Engineer: Let's put both sequences down first, then the site. The target is an AlpA family transcriptional regulator, possibly just one domain of it: MGYDGRVKRYLSITEAAERAGLSRNTVKAYVKVPGRFPKPDAKIGRVQGWLPQTIDSWMKQRSK
The starting binder is a nanobody: QVQLQESGGGLVQAGGSLRLSCAVSGSISSIDFLGWYRQAPGKQREFVASINKNGNTYYRDSVKGRFTISRDNAKNTVYLQMNSLKPEDTAVYYCNAAQLARRRRDDDKDYWGQGTQVTVSS

This is the structural model for those sequences.
Amino acid sequence: MGYDGRVKRYLSITEAAERAGLSRNTVKAYVKVPGRFPKPDAKIGRVQGWLPQTIDSWMKQRSK
Amino acid sequence: QVQLQESGGGLVQAGGSLRLSCAVSGSISSIDFLGWYRQAPGKQREFVASINKNGNTYYRDSVKGRFTISRDNAKNTVYLQMNSLKPEDTAVYYCNAAQLARRRRDDDKDYWGQGTQVTVSS
Repeated sequence: MGYDGRVKRYLSITEAAERAGLSRNTVKAYVKVPGRFPKPDAKIGRVQGWLPQTIDSWMKQRSK
Repeated sequence: QVQLQESGGGLVQAGGSLRLSCAVSGSISSIDFLGWYRQAPGKQREFVASINKNGNTYYRDSVKGRFTISRDNAKNTVYLQMNSLKPEDTAVYYCNAAQLARRRRDDDKDYWGQGTQVTVSS
């Protein structure tokens, strides 16, 4: 693992679920239904990534 | 416990319109999404449209521009206005209320109505 302060660090679906306090299977199910989980911030092929602030903002909105 | 009752289904010619209604009762405050799914014979139930607490709407691509979901909070009712109907829209339409998990230990919950038949003839 190399340090690179110029590379954005995206969360995987597993990491996004961990940050949201949800199981990976729950998040995988939500991604399949429009609107139940934030759209990914990046894709590399079929691999989806989320910025940490996207997950944090989503969690804040749903707790209101 | 949430109860859902659909109405407004029927037979219509292609190009026609129908408006589905779903009356929602029970423990409504915990519901994150209200929406519609549909199931044609021999097919899996598929997402059609939903609306969240903030009024944001989401649609299956094949219905965008033809279907509009809306809600009346005073009546606790969600509507699906279906325009430019096609034979491939023929299905039983189910109202859905979804309570999403907040924590890992929570189960997400989906509540379903009994369904209303929409038949689009060519």
Where does the binder sit, and how far can I trust the picture?

Analyst: Residues are numbered sequentially along each chain. The modelled site on the target combines helix residues (E18, A20, T26, Y30, Q61, R62) with a loop running from V33 to R36 and a short turn, G21 to S23. On the binder, F33 in CDR1 packs against target G35 and R36, framework F47 against V33 and P34, and CDR2's Y58 against P34 and G35. CDR3 does the rest: L100 and D108 pack on Y30, L100 also reaches R36, D110 forms a salt bridge with R36, A101 and R104 make backbone H-bonds, and R102 lies against R62. All of this is computed, not measured: a model supplies the structures, and its scoring of the interface supplies the binding outcomes.

Engineer: The first trial is L100F/R103S/D110E, all in CDR3. Is this variant going to bind the target worse?

Analyst: Yes, much worse by prediction, so the start remains the current lead. L100 packs on target Y30 and R36, D110 pairs with R36, and R103 only grazes G21 and L22. The model can't place the new side chains with confidence. E110 keeps the negative charge, so charge alone doesn't explain the loss, and the bundle doesn't show which mutation is to blame.

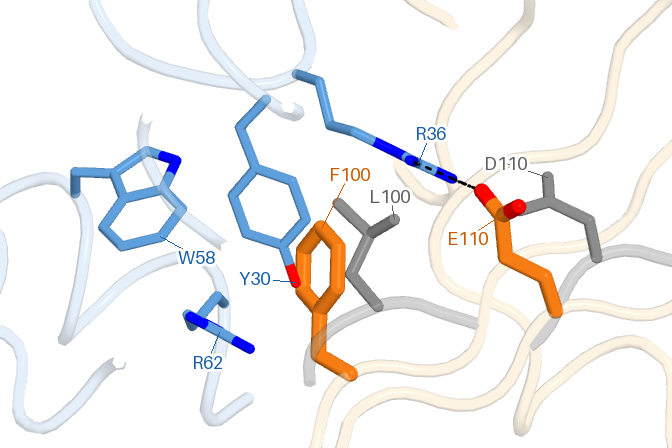
Close-up of L100F and D110E, with the old side chains gray, the new ones orange, and target residues Y30, R36, W58 and R62 blue. Only one of the repeated predictions is pictured each time, with dashes for its possible hydrogen bonds; a bond that most other predictions lack is treated as absent in the text.

Engineer: Next is Y58H, a single mutation in CDR2. Does it hold on to the target more tightly?

Analyst: Seemingly not; its predicted grip loosens, and Y58 stays. H58 still packs on target P34 and G35, and the backbone of L100 even gains an H-bond to R62. Contacts alone therefore don't account for the drop. Histidine's smaller, more polar ring may simply suit this proline-glycine surface less well than tyrosine's.

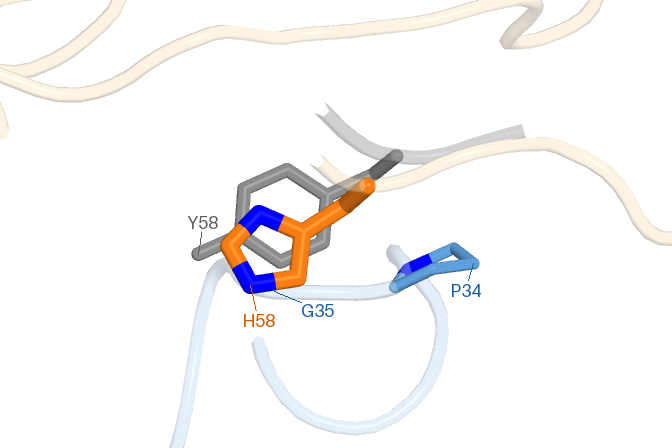
Close-up of Y58H beside target residues P34 and G35.

Engineer: Now F33H in CDR1 with L100Q/A101M in CDR3. What is the expected binding outcome?

Analyst: Probably strongly diminished binding, so none of the three is carried forward. In the current lead, F33 packs on G35 and R36, L100 packs on Y30 and R36, and A101's backbone H-bonds to Y30 and R62. The variant has no reliable placement to compare. One plausible factor is that H33 and Q100 put more polar side chains where greasy ones were packing, but the mutations aren't separated.

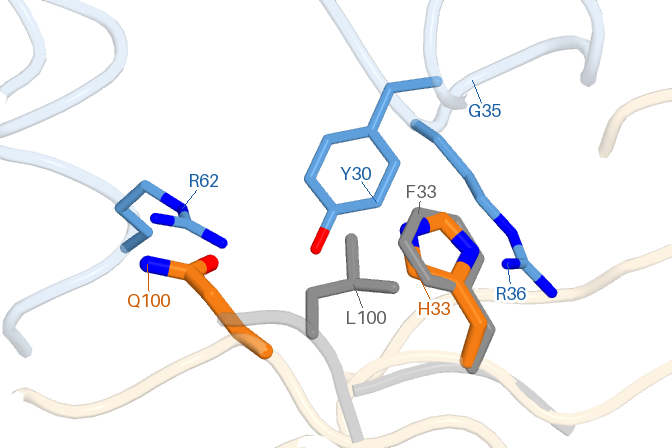
Close-up of F33H and L100Q, laid onto the earlier design's pose, with target residues Y30, G35, R36 and R62.

Engineer: I'm deciding whether to order F33Y/R104Q/D108L, one mutation in CDR1 and two in CDR3. Better or worse than the current lead?

Analyst: Worse; predicted binding drops, and the current lead holds. That is surprising from the contacts. Y33 keeps F33's packing on G35 and R36 and adds a side-chain H-bond to G35's backbone. Q104 keeps R104's backbone pairing with G21 and its packing on L22 and S23. L108 packs on T26 as well as Y30, and N96 and L100 gain contacts with R36 and R62. Nothing listed is lost, so the contacts don't explain the result.

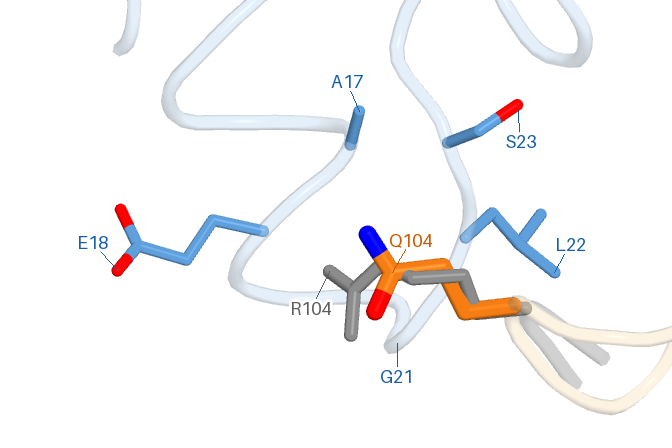
Close-up of R104Q with target residues A17, E18, G21, L22 and S23.

Engineer: Weaker or stronger: the binder with Y58W/A101Y/R102E, one in CDR2 and two in CDR3?

Analyst: Weaker, and by a wide margin in the model. The lead is unchanged. R102 hydrogen-bonds through its side chain to the backbone of target R62 and packs on it, despite two like charges sitting close together. On charge alone, E102 should suit R62 better. The bulkier W58 and Y101 may outweigh that, but the pose is too uncertain to tell.

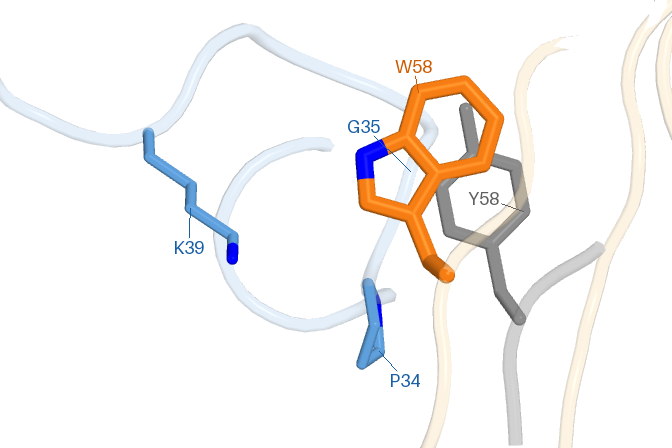
Close-up of Y58W with target residues P34, G35 and K39.

Engineer: I'm tempted to drop F33P/Y58F/R103Y from the panel. Would that mean missing a better binder?

Analyst: No, drop it; predicted binding declines steeply, and the current lead stands. F33 and Y58 both pack on the target's P34 to R36 loop, while R103 hardly contacts anything. The model offers no dependable arrangement for the replacements. Proline gives up the aromatic ring at 33, a likely contributor, though F58 and Y103 changed at the same time.

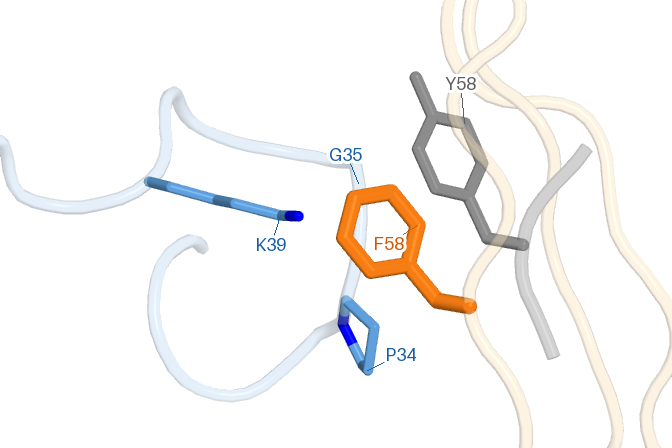
Close-up of Y58F with target residues P34, G35 and K39.

Engineer: N52S/K53R in CDR2 plus A101G in CDR3 looks gentle. Is it going to bind the target worse?

Analyst: Yes, far worse according to the prediction, so N52, K53 and A101 are kept. N52 and K53 have no steady contact with the target, whereas A101's backbone H-bonds to Y30 and R62. Glycine is more flexible than alanine, which might disturb that stretch, but this is a guess: the variant's pose is unclear and three residues moved together.

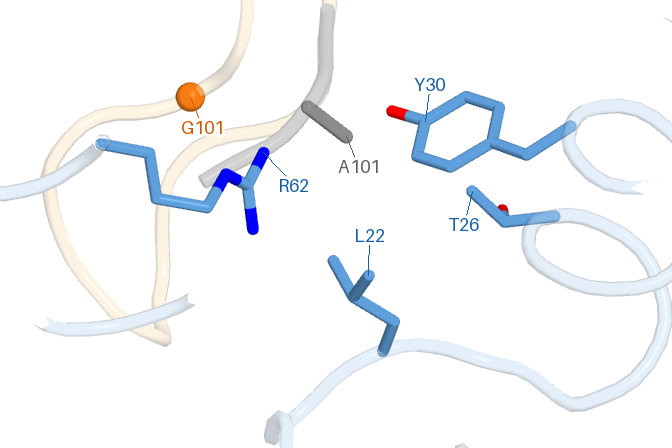
Close-up of A101G with target residues L22, T26, Y30 and R62.

Engineer: F33W alone, then, in CDR1. Does it hold on to the target more tightly?

Analyst: Seemingly not; its predicted grip loosens badly, and F33 stays. This is a clean test of one position. F33 packs on G35 and R36; tryptophan is also aromatic but larger, and the model finds no trustworthy position for it. The inference is that the space here fits phenylalanine's size better.

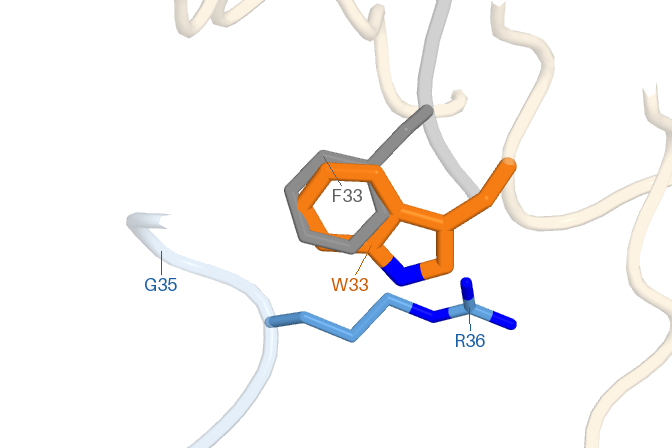
Close-up of F33W with target residues G35 and R36.

Engineer: What is the expected binding outcome of F33V/A101Y/R104T, with one mutation in CDR1 and two in CDR3?

Analyst: Probably greatly diminished binding, leaving the lead as it was. F33's packing, A101's backbone H-bonds to Y30 and R62, and R104's backbone pairing with G21 are all put at risk, and none can be traced confidently in the variant. V33 lacks an aromatic ring to lay against G35 and R36, which may be part of the cost.

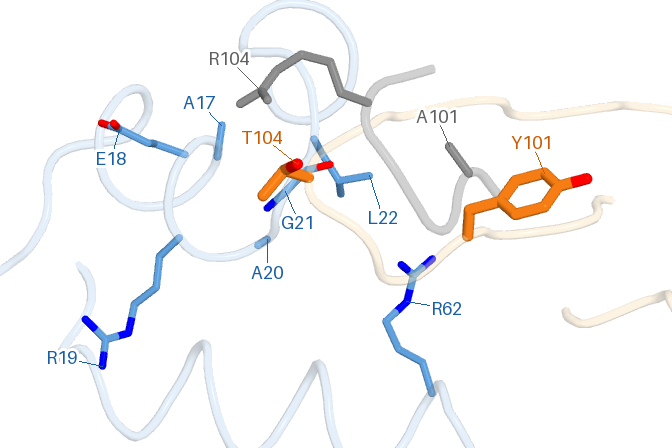
Close-up of A101Y and R104T, laid onto the earlier design's pose, with target residues A17, E18, R19, A20, G21, L22 and R62.

Engineer: I'm deciding whether to order S50N, a single CDR2 mutation. Does it bind better or worse than the current lead?

Analyst: Worse; the predicted drop is large, and S50 is retained. S50 makes only fleeting contact with target P34, so the old contacts don't foretell such a loss. Asparagine is bigger, and may crowd a spot that tolerates only a small side chain. With the new pose unresolved, that remains tentative.

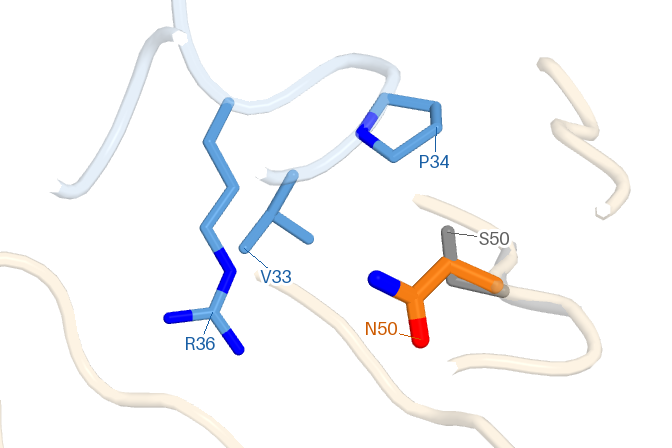
Close-up of S50N, laid onto the earlier design's pose, with target residues V33, P34 and R36.

Engineer: Weaker or stronger: the binder with R102Y, at the CDR3 position facing R62?

Analyst: Stronger, by prediction, so R102Y is carried forward and becomes the current lead. R102 had packed on target R62 and hydrogen-bonded to its backbone. Y102 keeps the packing but not, in this model, the H-bond. The likely gain is relief from two positive charges held close together, with an aromatic ring now resting on the arginine.

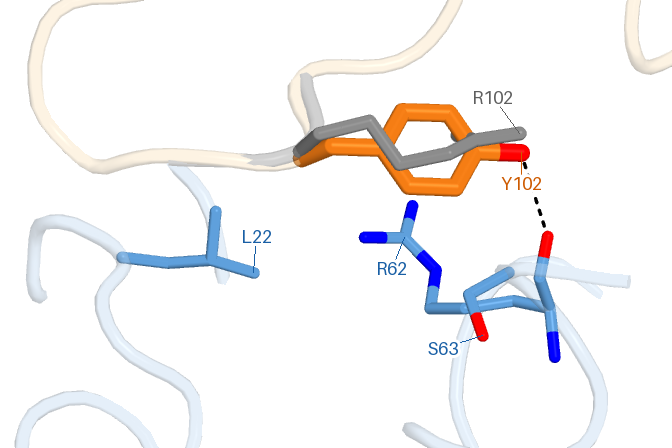
Close-up of R102Y with target residues L22, R62 and S63.

Engineer: I'm tempted to drop Y58N, tried on that new lead. Would I miss a better binder?

Analyst: No, drop it; binding is predicted to fall sharply, and Y58 remains. Tyrosine packs on both P34 and G35, while N58 keeps only P34. Asparagine is smaller and has no ring, so it probably covers too little of this loop.

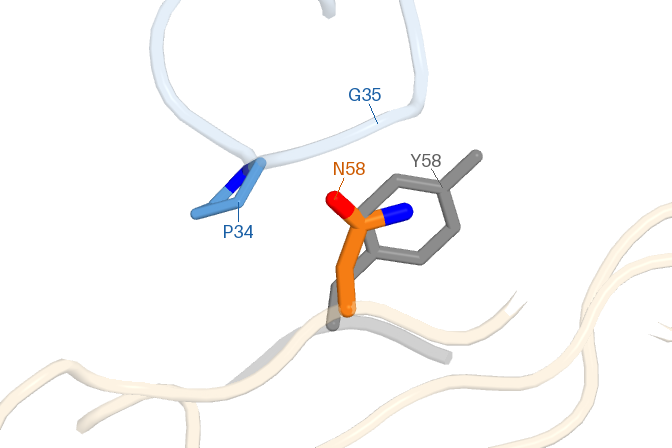
Close-up of Y58N with target residues P34 and G35.

Engineer: Y102F takes just the hydroxyl off the new tyrosine in CDR3. Is it going to bind the target worse?

Analyst: Yes, worse in the model, so Y102 stays in the lead. F102 still packs on R62 and even touches S63, so the listed contacts don't show a loss. The hydroxyl is the only thing removed, which suggests its polarity matters here.

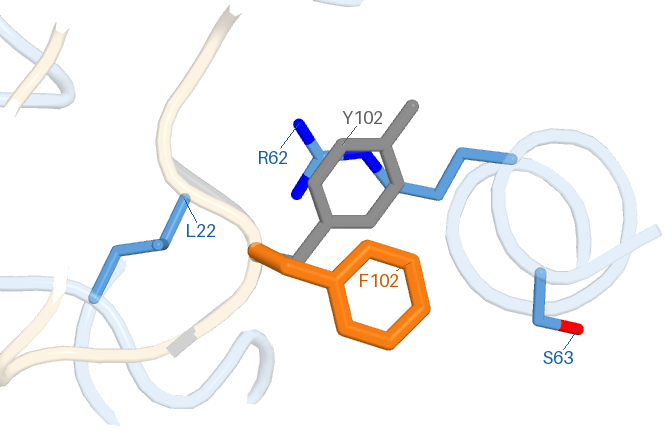
Close-up of Y102F with target residues L22, R62 and S63.

Engineer: S50Y/Y102K/D108L changes one CDR2 residue and two in CDR3. Does it hold on to the target more tightly?

Analyst: Seemingly not; the predicted grip weakens greatly, and the lead is untouched. S50 barely meets P34, Y102 packs on R62, and D108 packs on Y30. K102 would bring a positive charge back beside R62, a plausible penalty, but the pose is unsettled and the three effects can't be split.

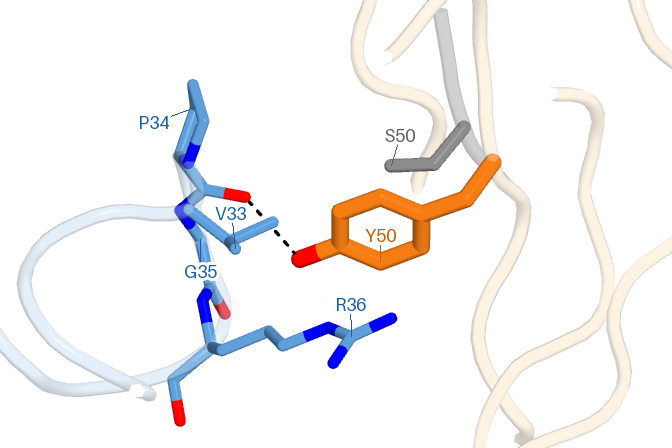
Close-up of S50Y with target residues V33, P34, G35 and R36.

Engineer: What is the expected binding outcome of N54L in CDR2 with L100M/R103T in CDR3?

Analyst: Probably improved binding; all three mutations join the current lead. N54 had no steady contact, and L54 now packs on target Q61. M100 keeps L100's packing on Y30 and R36, and T103 brushes G21 and L22 much as R103 did. L54's new hydrophobic contact is the visible difference, but no trial isolates it.

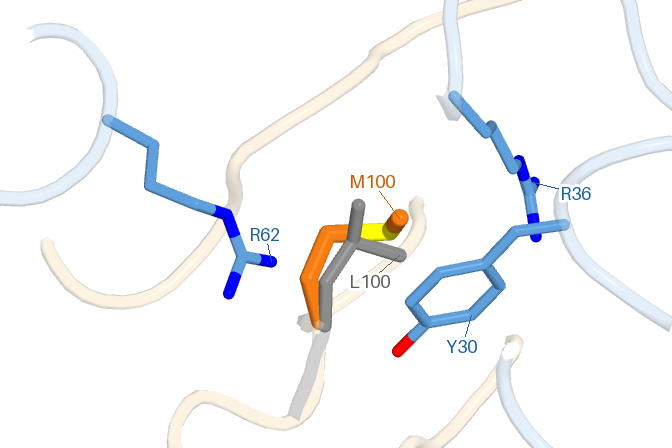
Close-up of L100M with target residues Y30, R36 and R62.

Engineer: I'm deciding whether to order F33D/Y102S/D110W, covering CDR1 and both ends of the CDR3 contact. Better or worse?

Analyst: Worse; predicted binding drops heavily, and the lead keeps F33, Y102 and D110. In that lead, Y102's side chain also H-bonds to R62's backbone, F33 packs on G35 and R36, and D110 holds its salt bridge with R36. Tryptophan carries no charge, so W110 can't replace that bridge. How much each mutation costs is unknown, as the variant's pose is poorly defined.

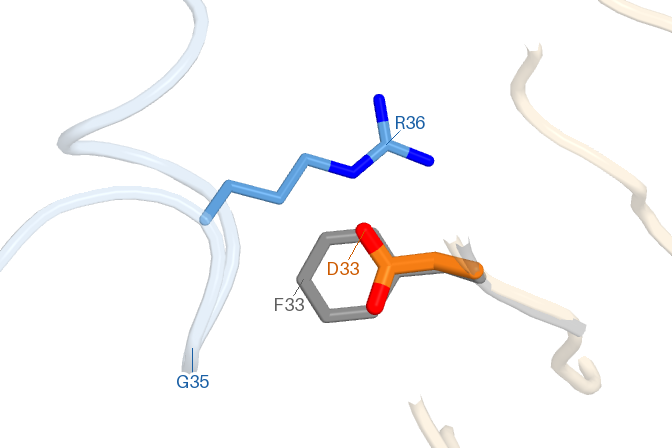
Close-up of F33D, laid onto the earlier design's pose, with target residues G35 and R36.

Engineer: That was the last trial. Which design comes out on top?

Analyst: The one carrying R102Y and N54L/L100M/R103T, predicted to bind far better than the start, with moderate confidence in its interface. Its sequence: QVQLQESGGGLVQAGGSLRLSCAVSGSISSIDFLGWYRQAPGKQREFVASINKLGNTYYRDSVKGRFTISRDNAKNTVYLQMNSLKPEDTAVYYCNAAQMAYTRRDDDKDYWGQGTQVTVSS

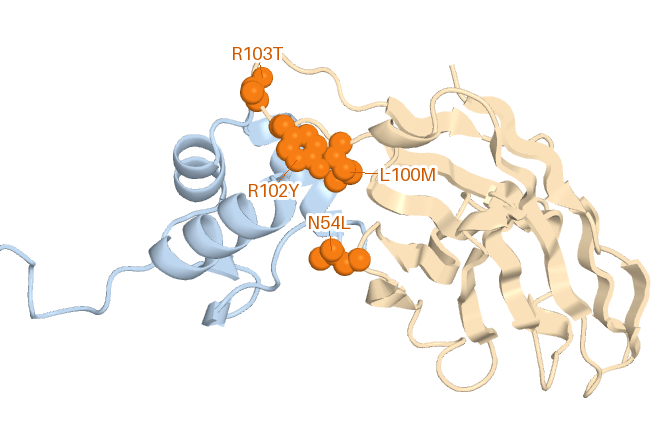
The whole final complex, target pale blue and binder pale orange, with the side chains that differ from the start as orange spheres.

Engineer: So what does this target want from a binder?

Analyst: The predictions favor aromatic side chains against the P34 to R36 loop. At 58, tyrosine beats histidine and asparagine in clean tests. At 33, phenylalanine beats tryptophan; its other replacements all lost too, but only in bundles. F47 packs on V33 and P34 and was never varied.

Beside R62, position 102 favors an aromatic ring with a hydroxyl: tyrosine beats both arginine and phenylalanine. Avoiding positive charge there is sensible, though lysine failed only in company. Near R36, an acid at 110 makes chemical sense, but no trial tests it alone. Position 100 suits a hydrophobic side chain against Y30 and R36, with methionine accepted as part of a winning set. Leucine at 54 looks useful against Q61, with the same caveat.

Keep S50 small, since asparagine alone is costly. Be wary at 101 and 104, whose backbones H-bond to the target: every bundle touching them lost, though none proves which residue was at fault. And don't judge by contacts alone, because some variants kept or gained them and were still predicted to bind worse.